Client: The target is AmmeMemoRadiSam system protein A from Hahella: MSCINLSDEEKKRLYEVASLAIEQGLVSGERRIIDLSGFSDTLCQAAATFVTVLKQGELRGCIGVLGAIRPLVQDVSHNAFSAAFEDPRFAPLKRDEWRLCALHISVLTQPRLLPVTSEQDLAGKLKVGEDGLILSWHGHRATFLPSVWEQLPKPEDFIGQLKRKAGLDRKFWDKDIKAEIYQATYI

The starting minibinder is: QILFAIEYEFENSDGEEVVAILYPNDKNAKLSEDGKILTFNYPYAEFRYDIKTDELTMKRFDKRYRR

This is the structural model for those sequences.
Amino acid sequence: MSCINLSDEEKKRLYEVASLAIEQGLVSGERRIIDLSGFSDTLCQAAATFVTVLKQGELRGCIGVLGAIRPLVQDVSHNAFSAAFEDPRFAPLKRDEWRLCALHISVLTQPRLLPVTSEQDLAGKLKVGEDGLILSWHGHRATFLPSVWEQLPKPEDFIGQLKRKAGLDRKFWDKDIKAEIYQATYI
Amino acid sequence: QILFAIEYEFENSDGEEVVAILYPNDKNAKLSEDGKILTFNYPYAEFRYDIKTDELTMKRFDKRYRR
């Protein structure tokens, strides 16, 4: 099991990287190339992130990945650019807007297997408001991010709706169902 | 009624799979009269989510003709 433990300086560094990715995009329209030299070993570990751009407190872009596909610092840079310029909900961010924006970064921990014997056992083991959940069964797979607890605060609803998202009946349970959990850390 | 967050997966300009998050309680979301379809209207995209089937589609507006 792995958990990324970021120092305050490393968190500050990630926010600087995200901001520079957006500033580069405003100047040149191009992504930054992030050279891993000069970053801590922790910032070079593979991690999944989401970057949110808020304009005057309102959603202006939010892009991320669900799997760890590149080093943490590169993932933040990539998602910051995507949130600002490639979110299909919005036009590419403009200089006038950037002055009014704030960034939020979330880092997802690597999923770990949660051994469960039944749906009731799963419901009793989930930490409401904290756990992201992946359910899988014979080619059916879906995840809910931890933020979904705000919408579905009861574990039975959370699990039932996640089964539906995976293409399974809400009442379905089988011994081969695998549950994995992860957390989102706001930095 | 509280509805769950919807993940829109798409391929970005670099060919990588990324996710945008849609929240049903977003001010841009409307539920259809029959309660089956959730439509999200953003400035440059419309999303249509079928609650029963979990199918999500997206229509992007052509910026050249809107500006």

Consultant: All structures and shifts in binding discussed here are computed predictions, with no measurement behind them.

Client: What does A20Y do to the binder in the first round?

Consultant: It reduces predicted binding, so the start remains the incumbent. Ala20, on the binder's second strand, only grazes target Cys62, Ile63 and Arg89. Tyrosine may be too bulky there, but this variant cannot be placed reliably on the target.

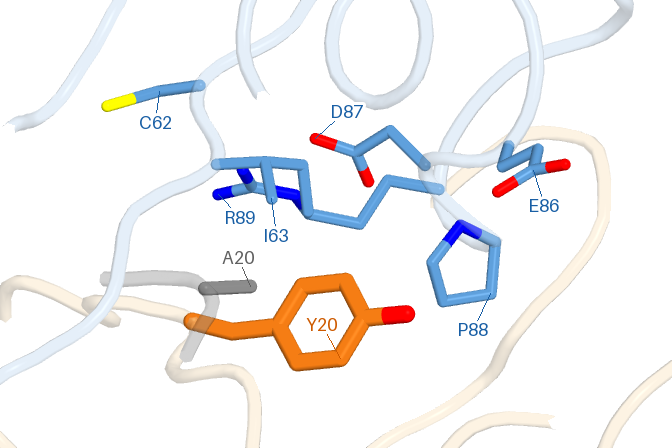
A20Y near target Cys62, Ile63 and Arg89, with the old side chain gray, the new one orange and target residues blue. Each close-up shows one of several predicted models, with close polar atoms joined by dashes; the text follows the consensus of the predictions, so the two can differ.

Client: And F4N/E7S/E16H?

Consultant: Predicted binding is reduced, and the set is dropped. In the incumbent, Phe4 rests against target Leu152 and Gln161, while Glu7 and Glu16 form salt bridges with target Lys165 and Arg70. The variant has no dependable modelled arrangement, and no single mutation can be blamed.

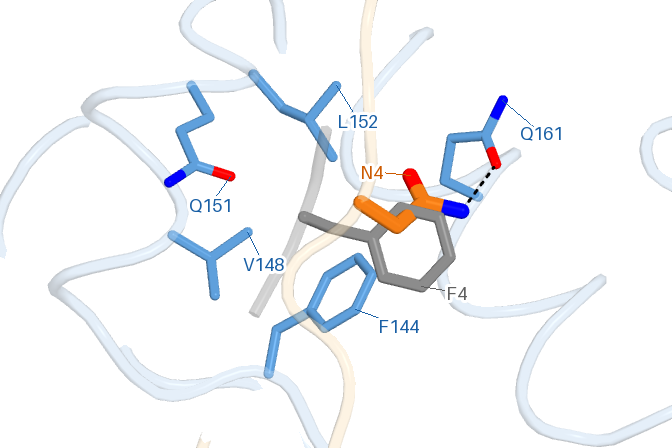
F4N beside target Phe144, Leu152 and Gln161.

Client: What about A20I?

Consultant: Predicted binding is greatly improved, making this the incumbent. Isoleucine packs against target Ile63 and Arg89, which alanine scarcely reaches, and binder Ile2 gains contact with target Leu152. A branched aliphatic side chain probably fills a space too large for alanine and too tight for tyrosine.

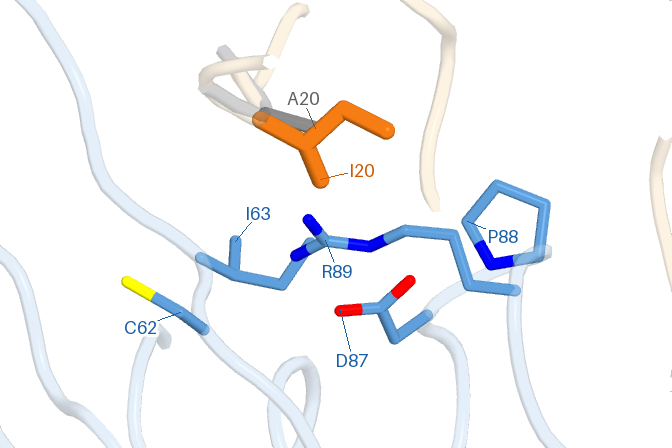
A20I with target Cys62, Ile63 and Arg89.

Client: How does Y44M fare?

Consultant: It improves predicted binding and is kept. This binder loop residue retains its backbone hydrogen bond with target Arg89 and its packing against Phe90 and Ala91. Methionine also lies against Arg89, perhaps because it bends where a ring cannot. Elsewhere, the backbone of binder Ile51 picks up a hydrogen bond to target Arg164.

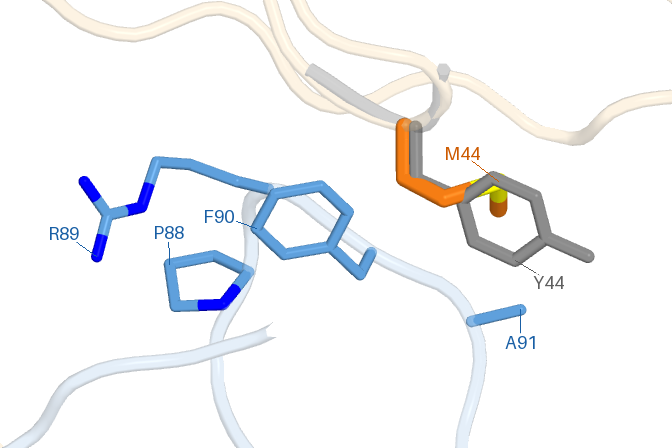
Y44M alongside target Arg89, Phe90 and Ala91.

Client: What comes of L3Q/V19L/K27A?

Consultant: A large reduction in predicted binding, so the incumbent stays. Binder position 3 only skims the target either way. Binder Leu19 keeps valine's packing against target Phe50 and Leu66 and its backbone bond with Gly64. Removing binder Lys27 costs a salt bridge with target Glu58. That loss, or leucine's different shape on the strand, could matter, but this round cannot separate them.

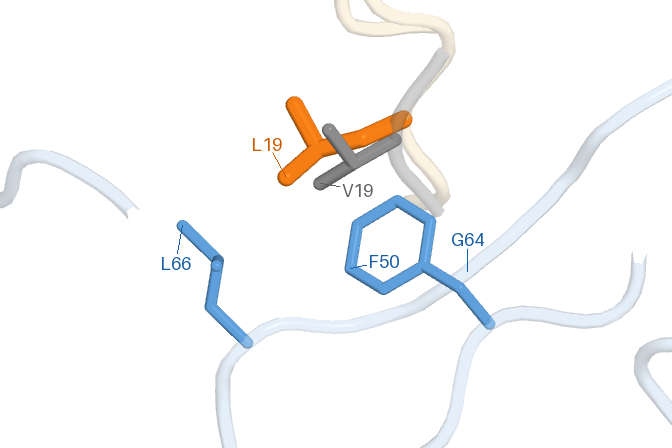
V19L with target Phe50, Gly64 and Leu66.

Client: And S13H?

Consultant: Predicted binding is unchanged, and the binder keeps Ser13. Both serine and histidine hydrogen-bond from this loop to target Glu86, which suggests that either donor serves.

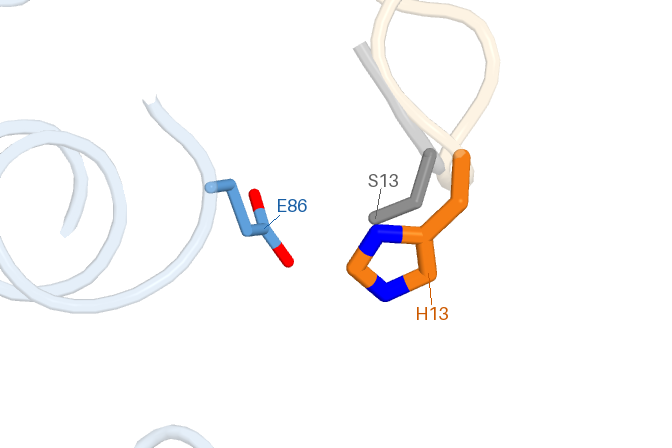
S13H next to target Glu86.

Client: What happens with F4Y/I20A?

Consultant: The pair reduces predicted binding and is discarded. Binder Tyr4 trades packing against target Phe144, Leu152 and Gln161 for a backbone hydrogen bond to Gln151. Binder Ala20 hardly reaches target Ile63 and Arg89, and binder Ile51 loses its bond to target Arg164. The earlier A20I result implicates the lost isoleucine, leaving tyrosine's share unknown.

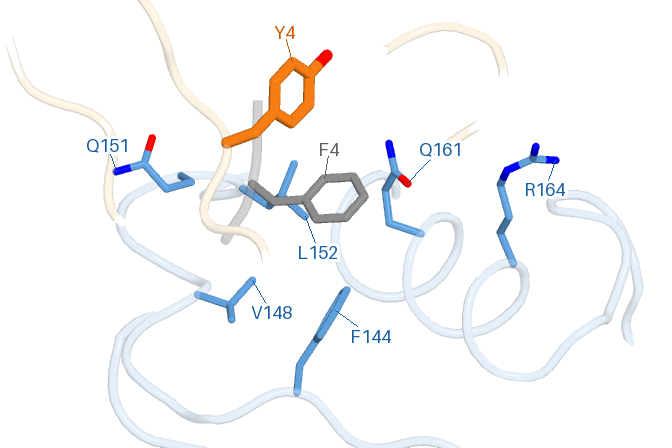
F4Y among target Phe144, Gln151, Leu152 and Gln161.

Client: How about F4V/N12D?

Consultant: Predicted binding improves, and both mutations carry forward. Binder Val4 keeps contact with target Phe144 and Leu152 and exchanges Gln161 for the nonpolar Val148. On the binder's first strand, Asn12 makes only glancing contacts, whereas Asp12 forms a salt bridge with target Arg31 and hydrogen bonds to His78 and Ser82, despite the like charge of target Glu86 nearby. Either mutation, or both, could supply the gain.

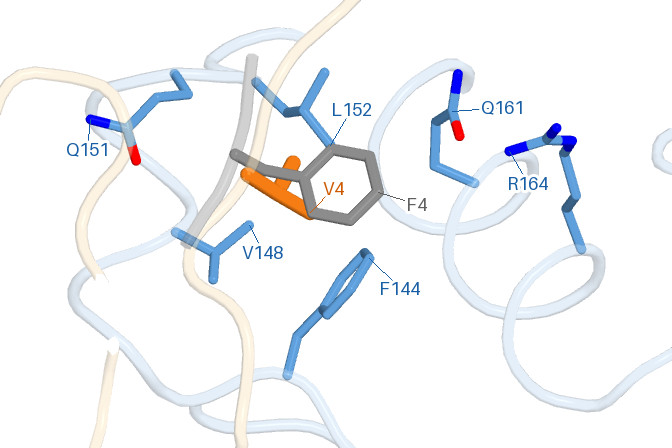
F4V with target Phe144, Val148 and Leu152.

Client: What does E16D give?

Consultant: No real change in predicted binding, so the binder retains Glu16. The shorter acid on the second strand still pairs with target Arg70, and it hydrogen-bonds to His78 instead of leaning on it. Meanwhile, binder Asp12 loses its bond to target Ser82.

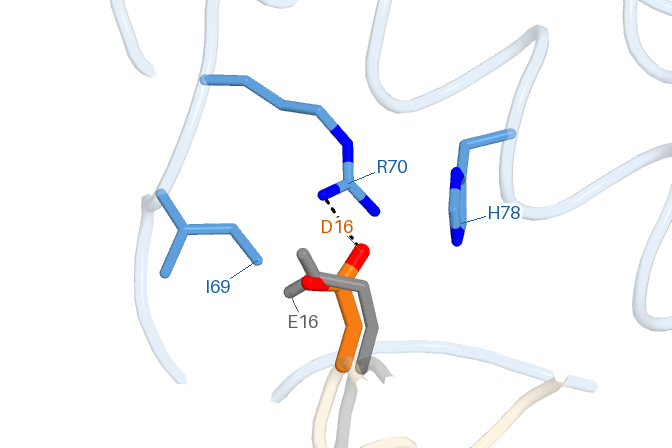
E16D near target Ile69, Arg70 and His78.

Client: And V4L?

Consultant: It leaves predicted binding unchanged, and Val4 stays in the binder. Leucine also meets target Phe144 and Leu152, with Gln151 replacing Val148. This largely nonpolar patch seems to accept either aliphatic residue.

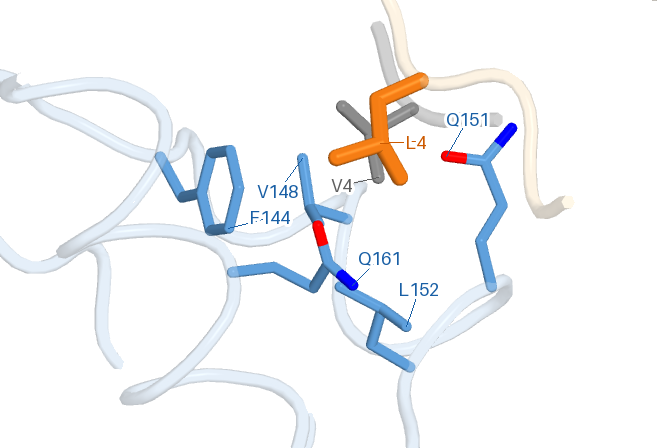
V4L beside target Phe144, Val148, Gln151 and Leu152.

Client: What about D14E?

Consultant: Predicted binding holds level, so the mutation is not adopted. This binder loop residue still lies against target Arg31 and His78 but loses its salt bridge with Arg31. That bridge may be dispensable because binder Asp12 pairs with the same arginine.

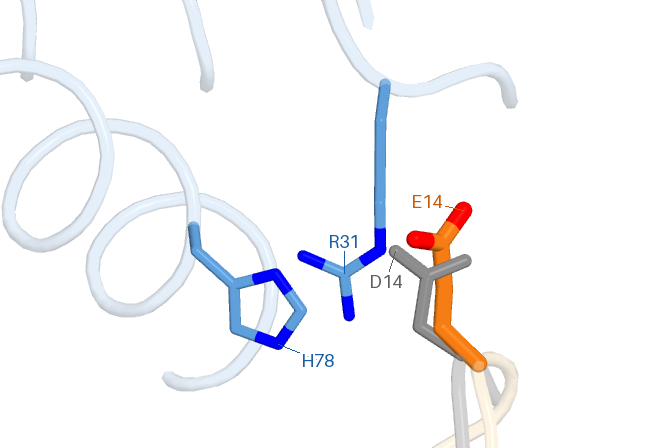
D14E with target Arg31 and His78.

Client: How does the round with E7R go?

Consultant: Predicted binding is unchanged, and the incumbent keeps Glu7. The charge reversal on the first strand removes a salt bridge with target Lys165, but arginine contacts target Leu66 and hydrogen-bonds to the Thr143 backbone. Binder Asp54 takes over the pairing with Lys165, which may help compensate.

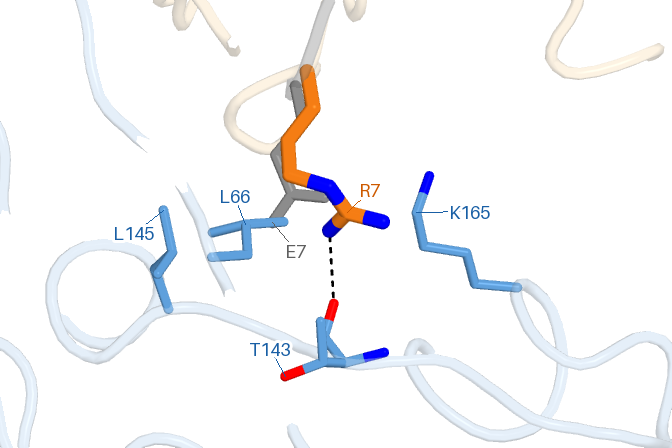
E7R among target Leu66, Thr143 and Lys165.

Client: And E16N?

Consultant: Predicted binding stays about the same, as does the incumbent's standing. Asparagine gives up the salt bridge with target Arg70 and the packing against His78, and binder Asp12 loses its bond to target Ser82. Those contacts apparently contribute little.

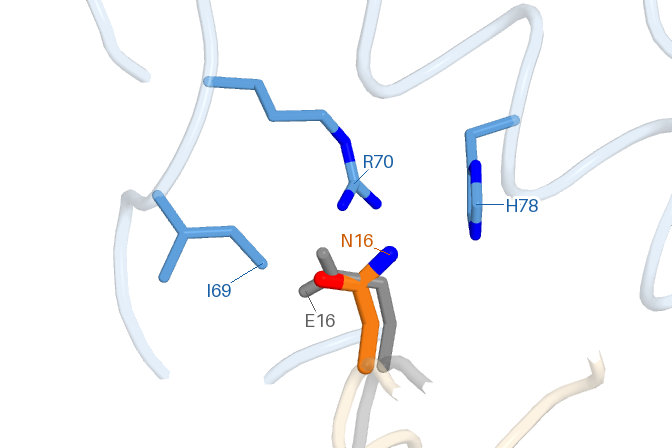
E16N beside target Ile69, Arg70 and His78.

Client: What does A5P/E9K/E16Q do?

Consultant: It improves predicted binding and becomes the incumbent. In the binder's opening loop, Pro5 settles against target Val148, where alanine has no lasting contact. Binder position 9 only brushes target Leu66 with either charge. Binder Gln16 leaves target Arg70 and His78 to rest on Ile69. Added nonpolar contact or a stiffer loop might help, but no mutation is tested alone.

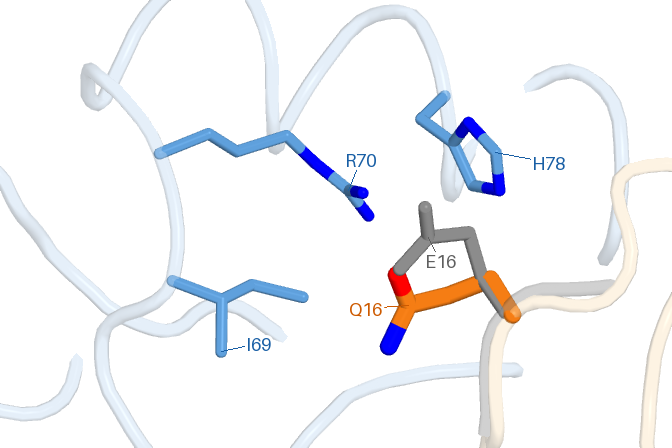
E16Q with target Ile69, Arg70 and His78.

Client: How about L3G/D12V?

Consultant: Predicted binding is unchanged, and neither is kept. Binder position 3 remains at the fringe of target Gln151. Binder Val12 loses aspartate's links to target Arg31, His78 and Ser82 but packs against Glu86 without charge repulsion. That relief may offset the loss, as may new contacts from binder Asp14 and Gln16 to target His78.

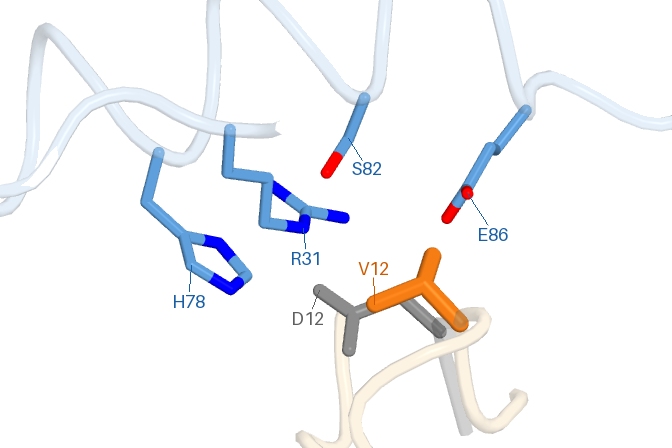
D12V among target Arg31, His78, Ser82 and Glu86.

Client: And I21M?

Consultant: There is no appreciable shift in predicted binding, so the binder keeps Ile21. Both hydrophobic side chains reach from the second strand to target Phe50 and Leu145. The methionine variant adds a backbone hydrogen bond to target Arg89 without evident benefit.

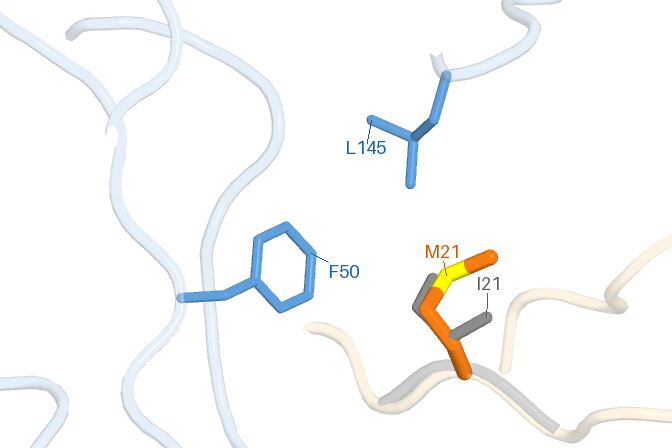
I21M next to target Phe50 and Leu145.

Client: Which design ranks highest overall?

Consultant: The one carrying F4V/A5P/E9K/N12D/E16Q/A20I/Y44M. Its predicted binding is greatly improved over the start, and its interface is modelled with confidence.

Its sequence is: QILVPIEYKFEDSDGQEVVIILYPNDKNAKLSEDGKILTFNYPMAEFRYDIKTDELTMKRFDKRYRR

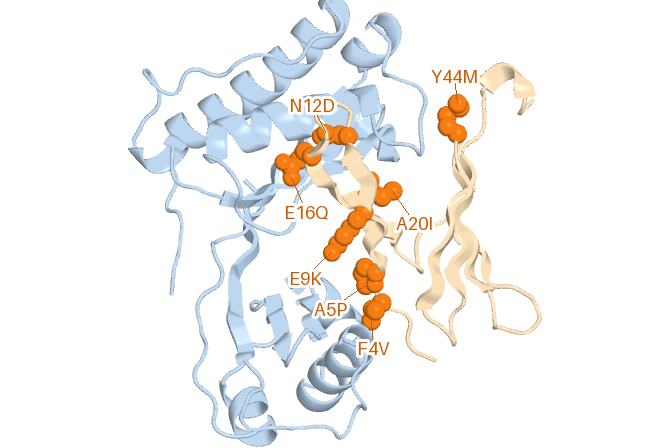
The whole final complex, with the target pale blue, the binder pale orange and side chains that differ from the start as orange spheres.

Client: What does this target want from a binder?

Consultant: The predictions favor a hydrophobic strand at binder positions 18 to 21, covering target Phe50, Ile63, Leu66 and Leu145 and pairing with the Gly64 backbone. The clearest individual gains come from isoleucine at binder position 20 and methionine at 44, both against target Arg89. Valine or leucine at binder position 4 suits the target's Phe144 and Leu152 patch, while binder Pro5, Lys9, Asp12 and Gln16 appear in improved designs only as parts of combinations.

Polar contacts at binder positions 7, 12, 13, 14 and 16 look more forgiving, since several salt bridges can go without predicted cost. The predictions argue against alanine or tyrosine at binder position 20 and suggest caution with asparagine or tyrosine at 4. They also favor keeping binder Val19 and Lys27, although those are only ever changed together.